Client: The target is a bacterial glutamine amidotransferase domain-containing protein: MILMIDNYDSFTWNLVQYFMQLKCEIKVKRNDEISIPEITKMNPSHIVISPGPGRPENAGISVKVIEEFKGKIPILGVCLGHQAIGYVFGGKIIQAKRIMHGKLSTIKHTDTGIFKGIENNFKATRYHSLVIEKSSFPNEDLIITAESEDGDIMGVQHKQLKIFGVQFHPESILSENGLKLLNNFLKI

The starting design is a 69-residue minibinder: QRLYTKEEVKKIFGELYRKFEERGSFSSEEMNELISLVRYHPKLPELLEQNPGANMREFMQLVAEFLAQ

Here is the predicted structure of the unmutated complex.
């Protein structure tokens, strides 16, 4: 069973329904509807931190969930959730050079982790004003696994733990390889 | 627990559809109820797979049309 921490995202259904297409049992809890002890008792096989508005440090329980379950349960962060992963490991979250409102970018990736077996230079939808800052990137713990053609960090992974983040929206119909990327996460 | 009866599906979905029409969105409990309804119906998983680009409103409409048959 997948637990999705919903950061009050307008498109939560799109991400949910992709996991349903992958034959997953999924339960949704908003970032202010569940506690750490409740997640422990639920014992999910995977945790997904959703997109959402604002800054990751203000996204309810999301940062604490990453801190408490890192190394215990596989974690995927999408957009805001990706930023929350960067933040937890000491990265700075800064305003992007360009605000993205549903624009496609070409994603260059390392063909590792959740990107394994995915065609390089694929198109994906971006909806964000914030990014993980490259100059403060926490290289001791995280690896950059994808970048956009304009040089923004588009994917991260922990060096040892099953923690993955993507800045782009794999759940958008315009994003290529969304289901394959999510399936790769489930197989890890 | 297991497959919903035909009457249960129509009743549960009818309430979900009405609530969505009134508010334009779901609570987490309503979202989880829709997830359960789709998961434990023999045909609704196929409807989901055939319409991967459908947003929630579009998907709710497809389910309504399916159940009206």
């Amino acid at each position: 069973m997948i637990l999705m921490i919903d950061n009050y995202d307008s498109f939560t259904w799109n991400l949910v329904q992709y996991f349903m297409q992958l034959k997953c049992e999924i339960k949704v809890k908003r970032n202010d509807e569940i506690s750490i002890p409740e997640i422990t008792k639920m014992n999910p096989s995977h945790i997904v931190i959703s997109p959402g508005p604002g800054r990751p440090e203000n996204a309810g329980i999301s940062v604490k969930v990453i801190e408490e379950f890192k190394g215990k349960i596989p974690i995927l962060g999408v957009c805001l959730g990706h930023q929350a992963i960067g933040y937890v490991f000491g990265g700075k979250i800064i305003q992007a050079k360009r605000i993205m409102h549903g624009k496609l970018s070409t994603i260059k990736h390392t063909d590792t982790g959740i990107f394994k077996g995915i065609e390089n230079n694929f198109k994906a939808t971006r909806y964000h004003s914030l990014v993980i800052e490259k100059s403060s990137f926490p290289n001791e713990d995280l690896i950059i696994t994808a970048e956009s053609e304009d040089g923004d960090i588009m994917g991260v992974q922990h060096k040892q733990l099953k923690i993955f983040g993507v800045q782009f929206h794999p759940e958008s119909i315009l994003s290529e390889n969304g289901l394959k990327l999510l399936n790769n996460f489930l197989k890890i | 627990q297991r497959l919903y009866t035909k009457e249960e599906v129509k009743k549960i979905f009818g309430e979900l559809y009405r609530k969505f029409e009134e508010r334009g969105s779901f609570s987490s409990e309503e979202m989880n109820e829709l997830i359960s309804l789709v998961r434990y119906h023999p045909k609704l998983p196929e409807l989901l797979e055939q319409n991967p680009g459908a947003n929630m409103r579009e998907f709710m409409q497809l389910v309504a049309e399916f159940l009206a048959q």

Where does it sit?

Consultant: It covers a target helix bearing W13, V16, Q17, M20 and Q21, and the neighboring loop and strand from K23 to R30. Binder residues M31, L34, M56 and F59 surround target W13, while binder I35, V38 and L48 lie against target M20. Binder N32 and the backbone of F26 hydrogen-bond to the strand. All structures and outcomes here are computed predictions about the interface, not measurements.

Client: What does N32->Y do in the binder's helix 2?

Consultant: It ranks far lower than the start. Asparagine rests against target K27 and V28 and hydrogen-bonds to the V28 backbone. With tyrosine, the binder cannot be placed reliably, perhaps because the ring is too large for this spot.

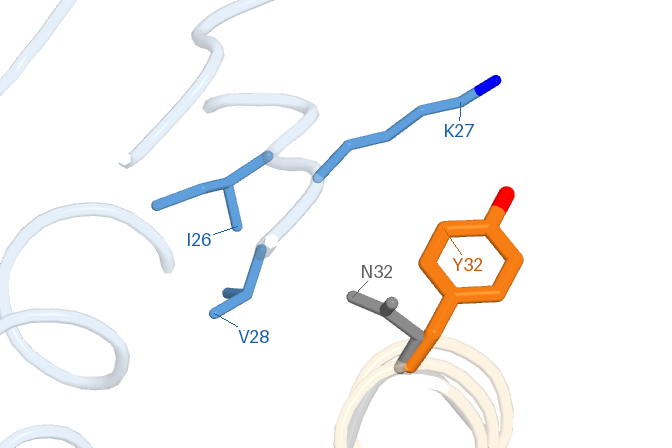
N32->Y beside target I26, K27 and V28, with the old side chain gray, the new one orange and target residues blue. Throughout, dashed lines are the polar contacts of just the one model drawn; a bond that most other predictions lack is treated as absent in the text.

Client: And N32->F?

Consultant: Predicted affinity falls sharply, again without a trustworthy placement. Phenylalanine's side chain cannot hydrogen-bond at all, and both aromatic edits suggest that the target strand suits a small polar partner. N32 stays.

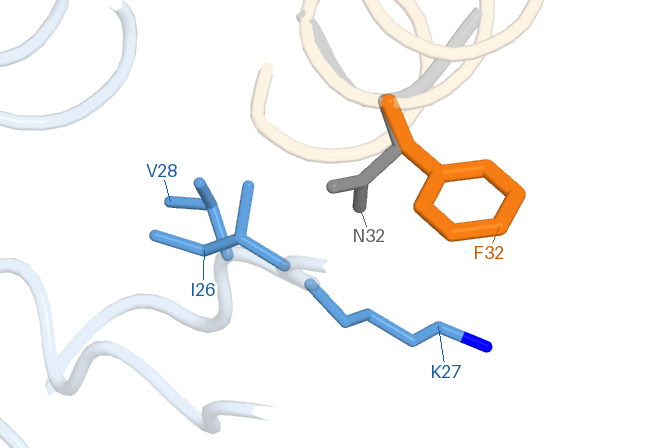
N32->F, overlaid on the earlier design's pose, with target I26, K27 and V28.

Client: What about P45->Y + A54->V + M56->L?

Consultant: The modelled interface improves, making this the best design so far. In helix 3, P45 has no lasting contact, whereas tyrosine lies against target M20 and K23 and hydrogen-bonds to the M20 backbone. In the binder's loop, the backbones of G53 and V54 take over from P52 in bonding to target Q17. L56 meets target W13 as methionine does. The tyrosine's reach plausibly helps, but the gain belongs to the edits together.

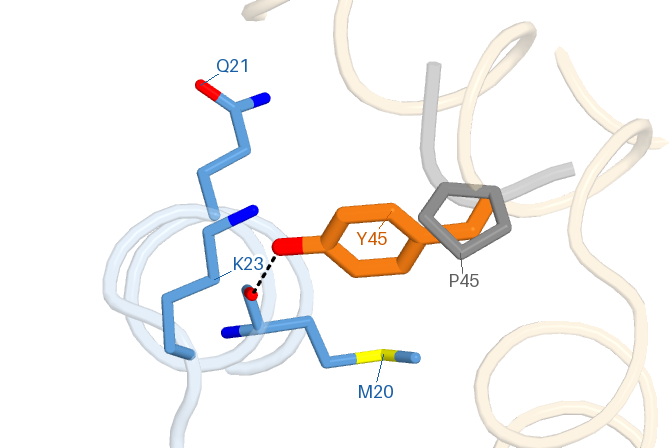
P45->Y with target M20, Q21 and K23.

Client: On that new background, how does M31->F fare?

Consultant: It is strongly disfavored by the calculation. This helix 2 position still touches target W13 and adds T12, but binder L48 loses target Q21. A rigid ring may fit beside the tryptophan less well than flexible methionine.

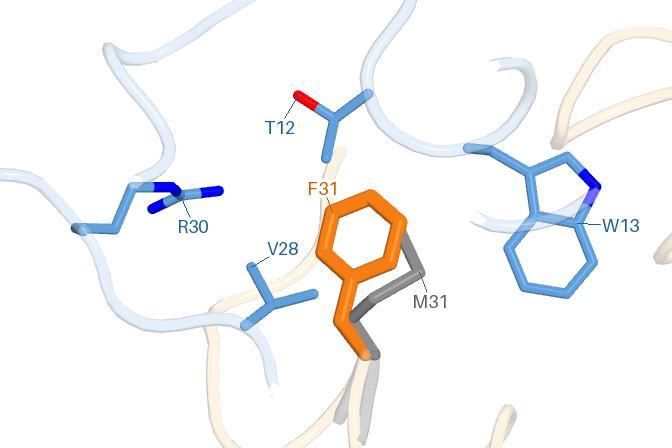
M31->F with target T12, W13, V28 and R30.

Client: And R39->M + L48->N + N55->P?

Consultant: The ranking hardly moves, so none is kept. M39 trades arginine's contacts with target C24 and E25 for packing against M20 and K23. N48 hydrogen-bonds to target Q17 but gives up leucine's reach across W13, M20 and Q21. Binder position 55 stays peripheral. Gains and losses may cancel.

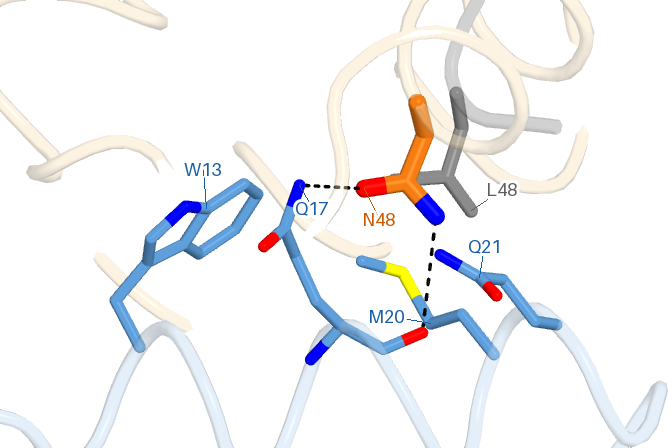
L48->N with target W13, Q17, M20 and Q21.

Client: What happens with I35->L + R39->V + Y45->F?

Consultant: The modelled interface deteriorates badly. L35 keeps target V16 and M20 but exchanges I26 for W13. The short V39 only grazes target M20 and loses arginine's bond to the C24 backbone, while F45 lacks the hydroxyl for bonding to the M20 backbone. No single edit can be blamed.

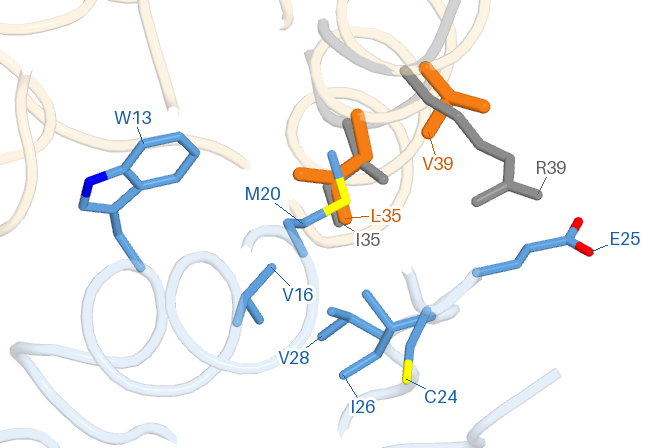
I35->L + R39->V with target W13, V16, M20, C24, E25 and I26.

Client: How about L48->N + Q50->K + L62->A?

Consultant: That scores far below the best design so far. N48 again narrows leucine's broad contact to target Q17, and the salt bridge from binder E49 to target K23 disappears. Binder positions 50 and 62 make no consistent target contact before or after. Alanine at 62 might weaken the binder's own core, though this trial cannot show that.

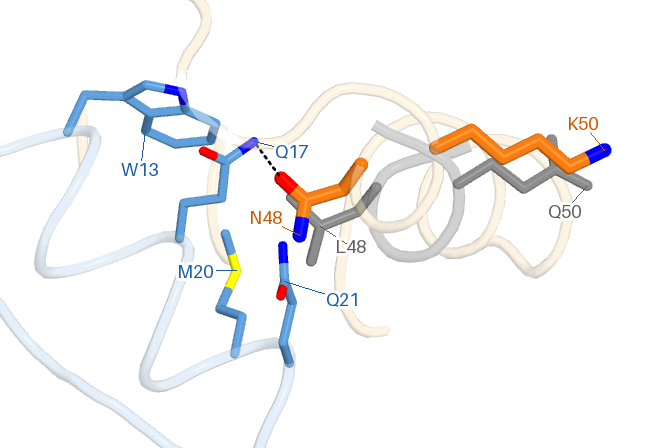
L48->N + Q50->K with target W13, Q17, M20 and Q21.

Client: What does V54->Y do?

Consultant: Predicted affinity is essentially unchanged, and valine stays. This loop residue bonds to target Q17 through its backbone in both versions, which may be why a larger side chain matters little.

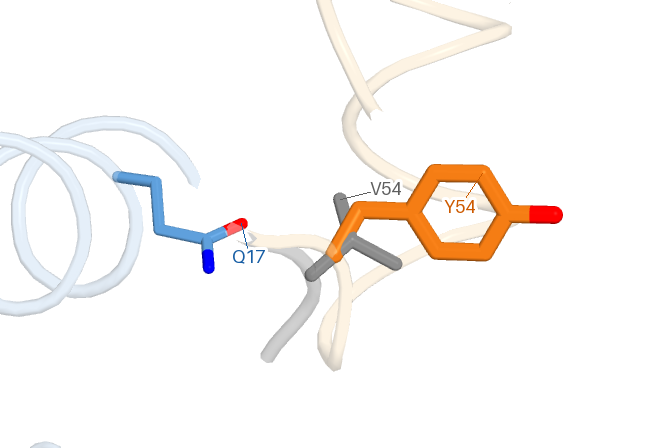
V54->Y with target Q17.

Client: And F26->L + R39->M + Y45->R?

Consultant: It ranks about level and is not carried forward. L26 preserves the backbone bond to target R30, and M39 settles against target M20. R45 loses tyrosine's contacts and puts a positive charge near target K23, also positive, which could offset a gain elsewhere.

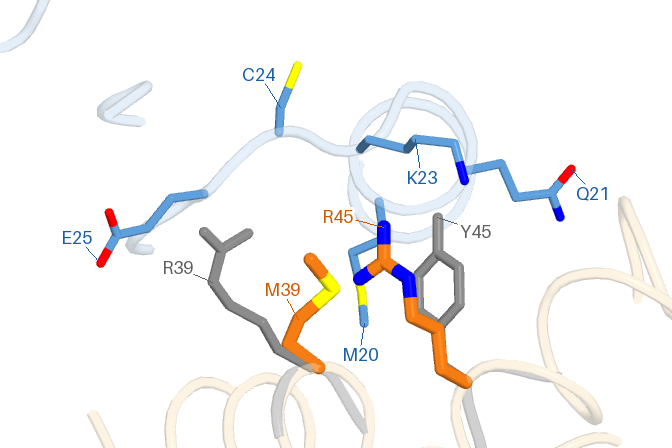
R39->M + Y45->R with target M20, Q21, K23, C24 and E25.

Client: What about Y45->W?

Consultant: It scores about the same, so tyrosine remains. Tryptophan covers target M20 and K23 without the hydrogen bond, suggesting that a broad ring can do comparable work.

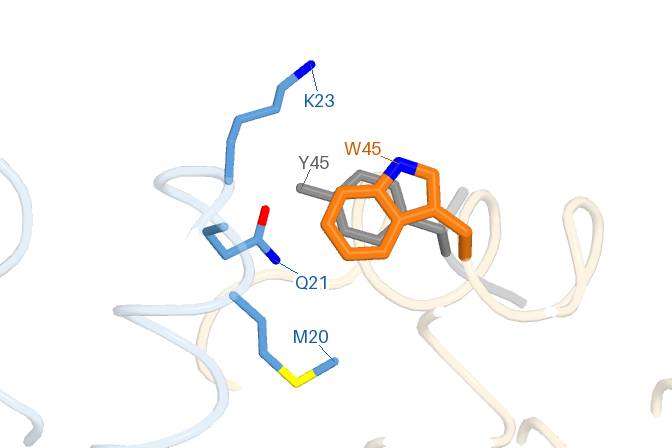
Y45->W with target M20, Q21 and K23.

Client: And R39->M alone?

Consultant: Predicted affinity rises, and this becomes the best design so far. Arginine in helix 2 bonds to the target's C24 backbone and touches E25. Methionine instead lies against target M20 and K23, and binder Y40 gains a hydrogen bond to target E25. A flexible, uncharged chain probably suits this hydrophobic patch beside a lysine. The result also suggests that the accompanying edits cancel its benefit in the earlier combinations.

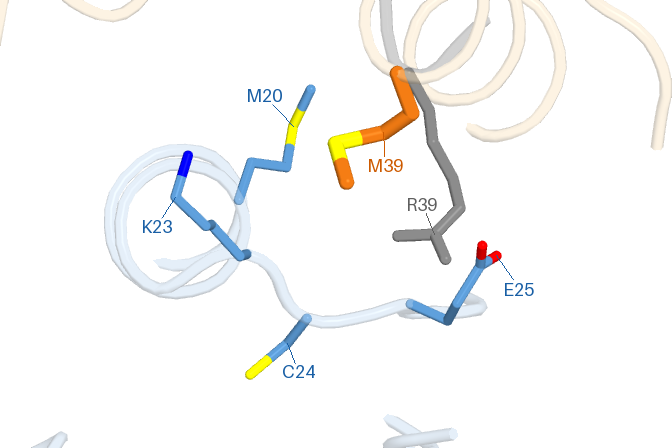
R39->M with target M20, K23, C24 and E25.

Client: With M39 in place, what does Q61->E do?

Consultant: The calculation has no real preference, and Q61 stays. Neither side chain at this helix 4 position engages the target consistently, so the new charge has no evident partner there.

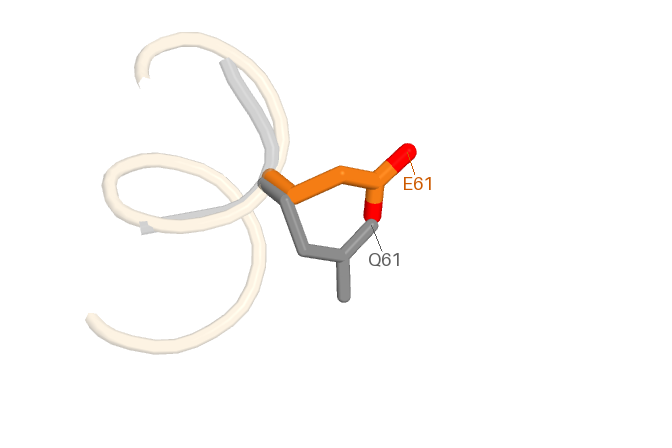
Q61->E, with no target residue near enough to draw.

Client: How does V38->T compare?

Consultant: It comes out roughly even and is not kept. Threonine has nearly valine's shape and still meets target M20 from helix 2. The binder's loop loses backbone bonds to target W13 and Q17, and the contacts do not explain why that costs so little.

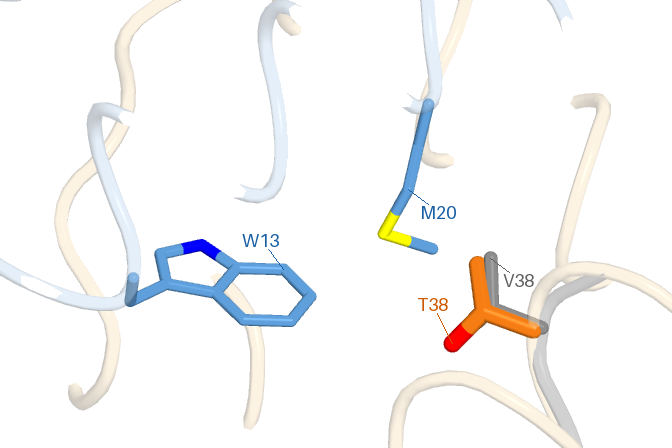
V38->T with target W13 and M20.

Client: And P52->L?

Consultant: Predicted affinity holds steady, so proline stays. From the loop, proline only brushes the target, while leucine reaches across its Q17, Y18, Q21 and L179. However, binder L48 loses target Q21 and binder V54 loses its bond to target Q17, so contact seems to be mostly redistributed.

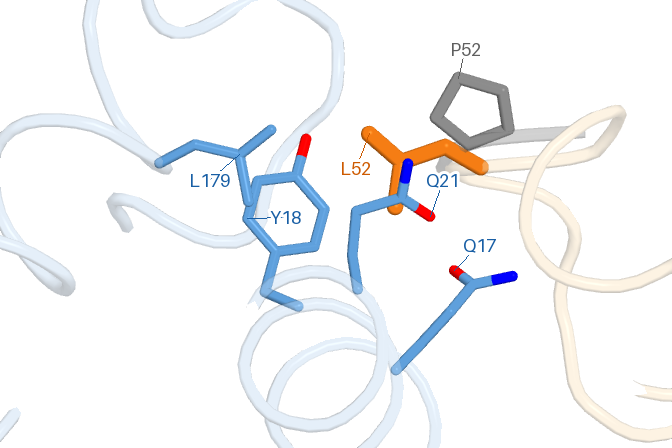
P52->L with target Q17, Y18, Q21 and L179.

Client: What about L48->V?

Consultant: It ranks lower. Leucine extends from helix 3 to target W13, M20 and Q21, whereas valine merely skims them. Both are hydrophobic, so the lost length is the likely cause.

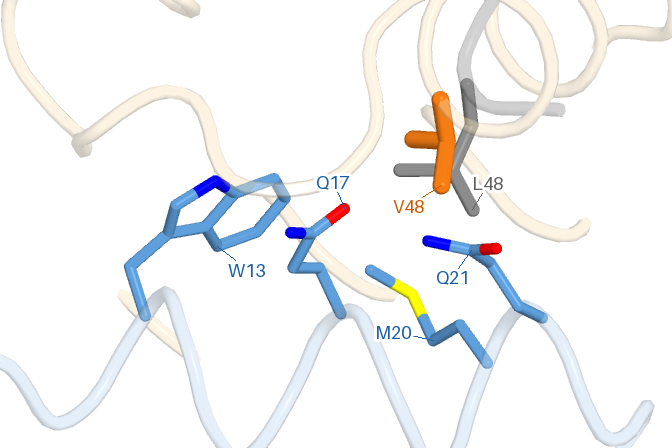
L48->V with target W13, Q17, M20 and Q21.

Client: How does S27->T + Y45->R + N55->T fare?

Consultant: The modelled interface deteriorates. Binder positions 27 and 55 remain marginal contacts, while R45 loses tyrosine's bond to the target's M20 backbone and finds no stable replacement. Binder M39 also loses target K23, and binder Y40 its bond to target E25. Arginine is the natural suspect, but it is not tested alone.

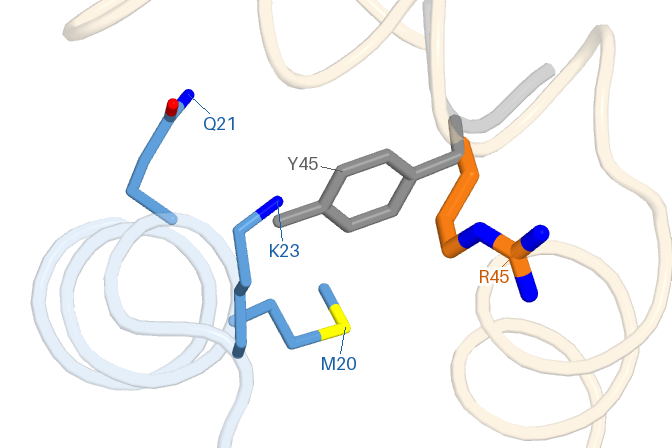
Y45->R with target M20, Q21 and K23.

Client: And F59->G?

Consultant: Predicted affinity falls steeply. Phenylalanine presses against target W13, and glycine has no side chain to do so. Glycine may also loosen helix 4. Farther away, binder E49 loses its salt bridge to target K23.

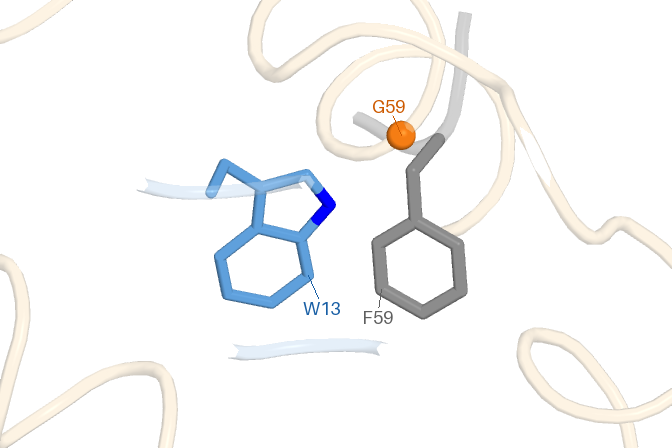
F59->G with target W13.

Client: Which design is best overall?

Consultant: The one carrying R39->M + P45->Y + A54->V + M56->L, which ranks far higher than the start and has a confidently predicted interface.

Its sequence is: QRLYTKEEVKKIFGELYRKFEERGSFSSEEMNELISLVMYHPKLYELLEQNPGVNLREFMQLVAEFLAQ

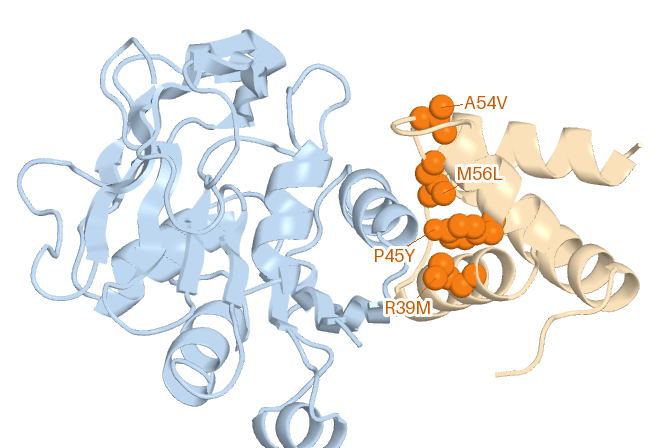
The whole final complex, with the target pale blue, the binder pale orange and side chains that differ from the start as orange spheres.

Client: So what does this target want from a binder?

Consultant: The predictions favor hydrophobic cover over target W13 and M20. Around W13, that comes from binder M31, L34, L56 and F59, with flexible methionine preferred at 31 and the ring retained at 59. Around M20, it comes from binder I35, V38, M39 and L48. Methionine is favored over arginine at 39, threonine is tolerated at 38, and leucine at 48 is long enough to span both patches.

At the edges, they favor binder N32 bonding to the target's V28 backbone, and tyrosine or tryptophan at 45. The best design also pairs binder Y40 with target E25, binder E49 with target K23, and its loop backbone with target Q17. Binder positions 52, 54 and 61 tolerate the single edits tried.

The calculation disfavors aromatic rings at 31 and 32, valine at 48 and glycine at 59. Arginine near target K23 also looks worth avoiding, though at position 45 the evidence comes only from combined edits.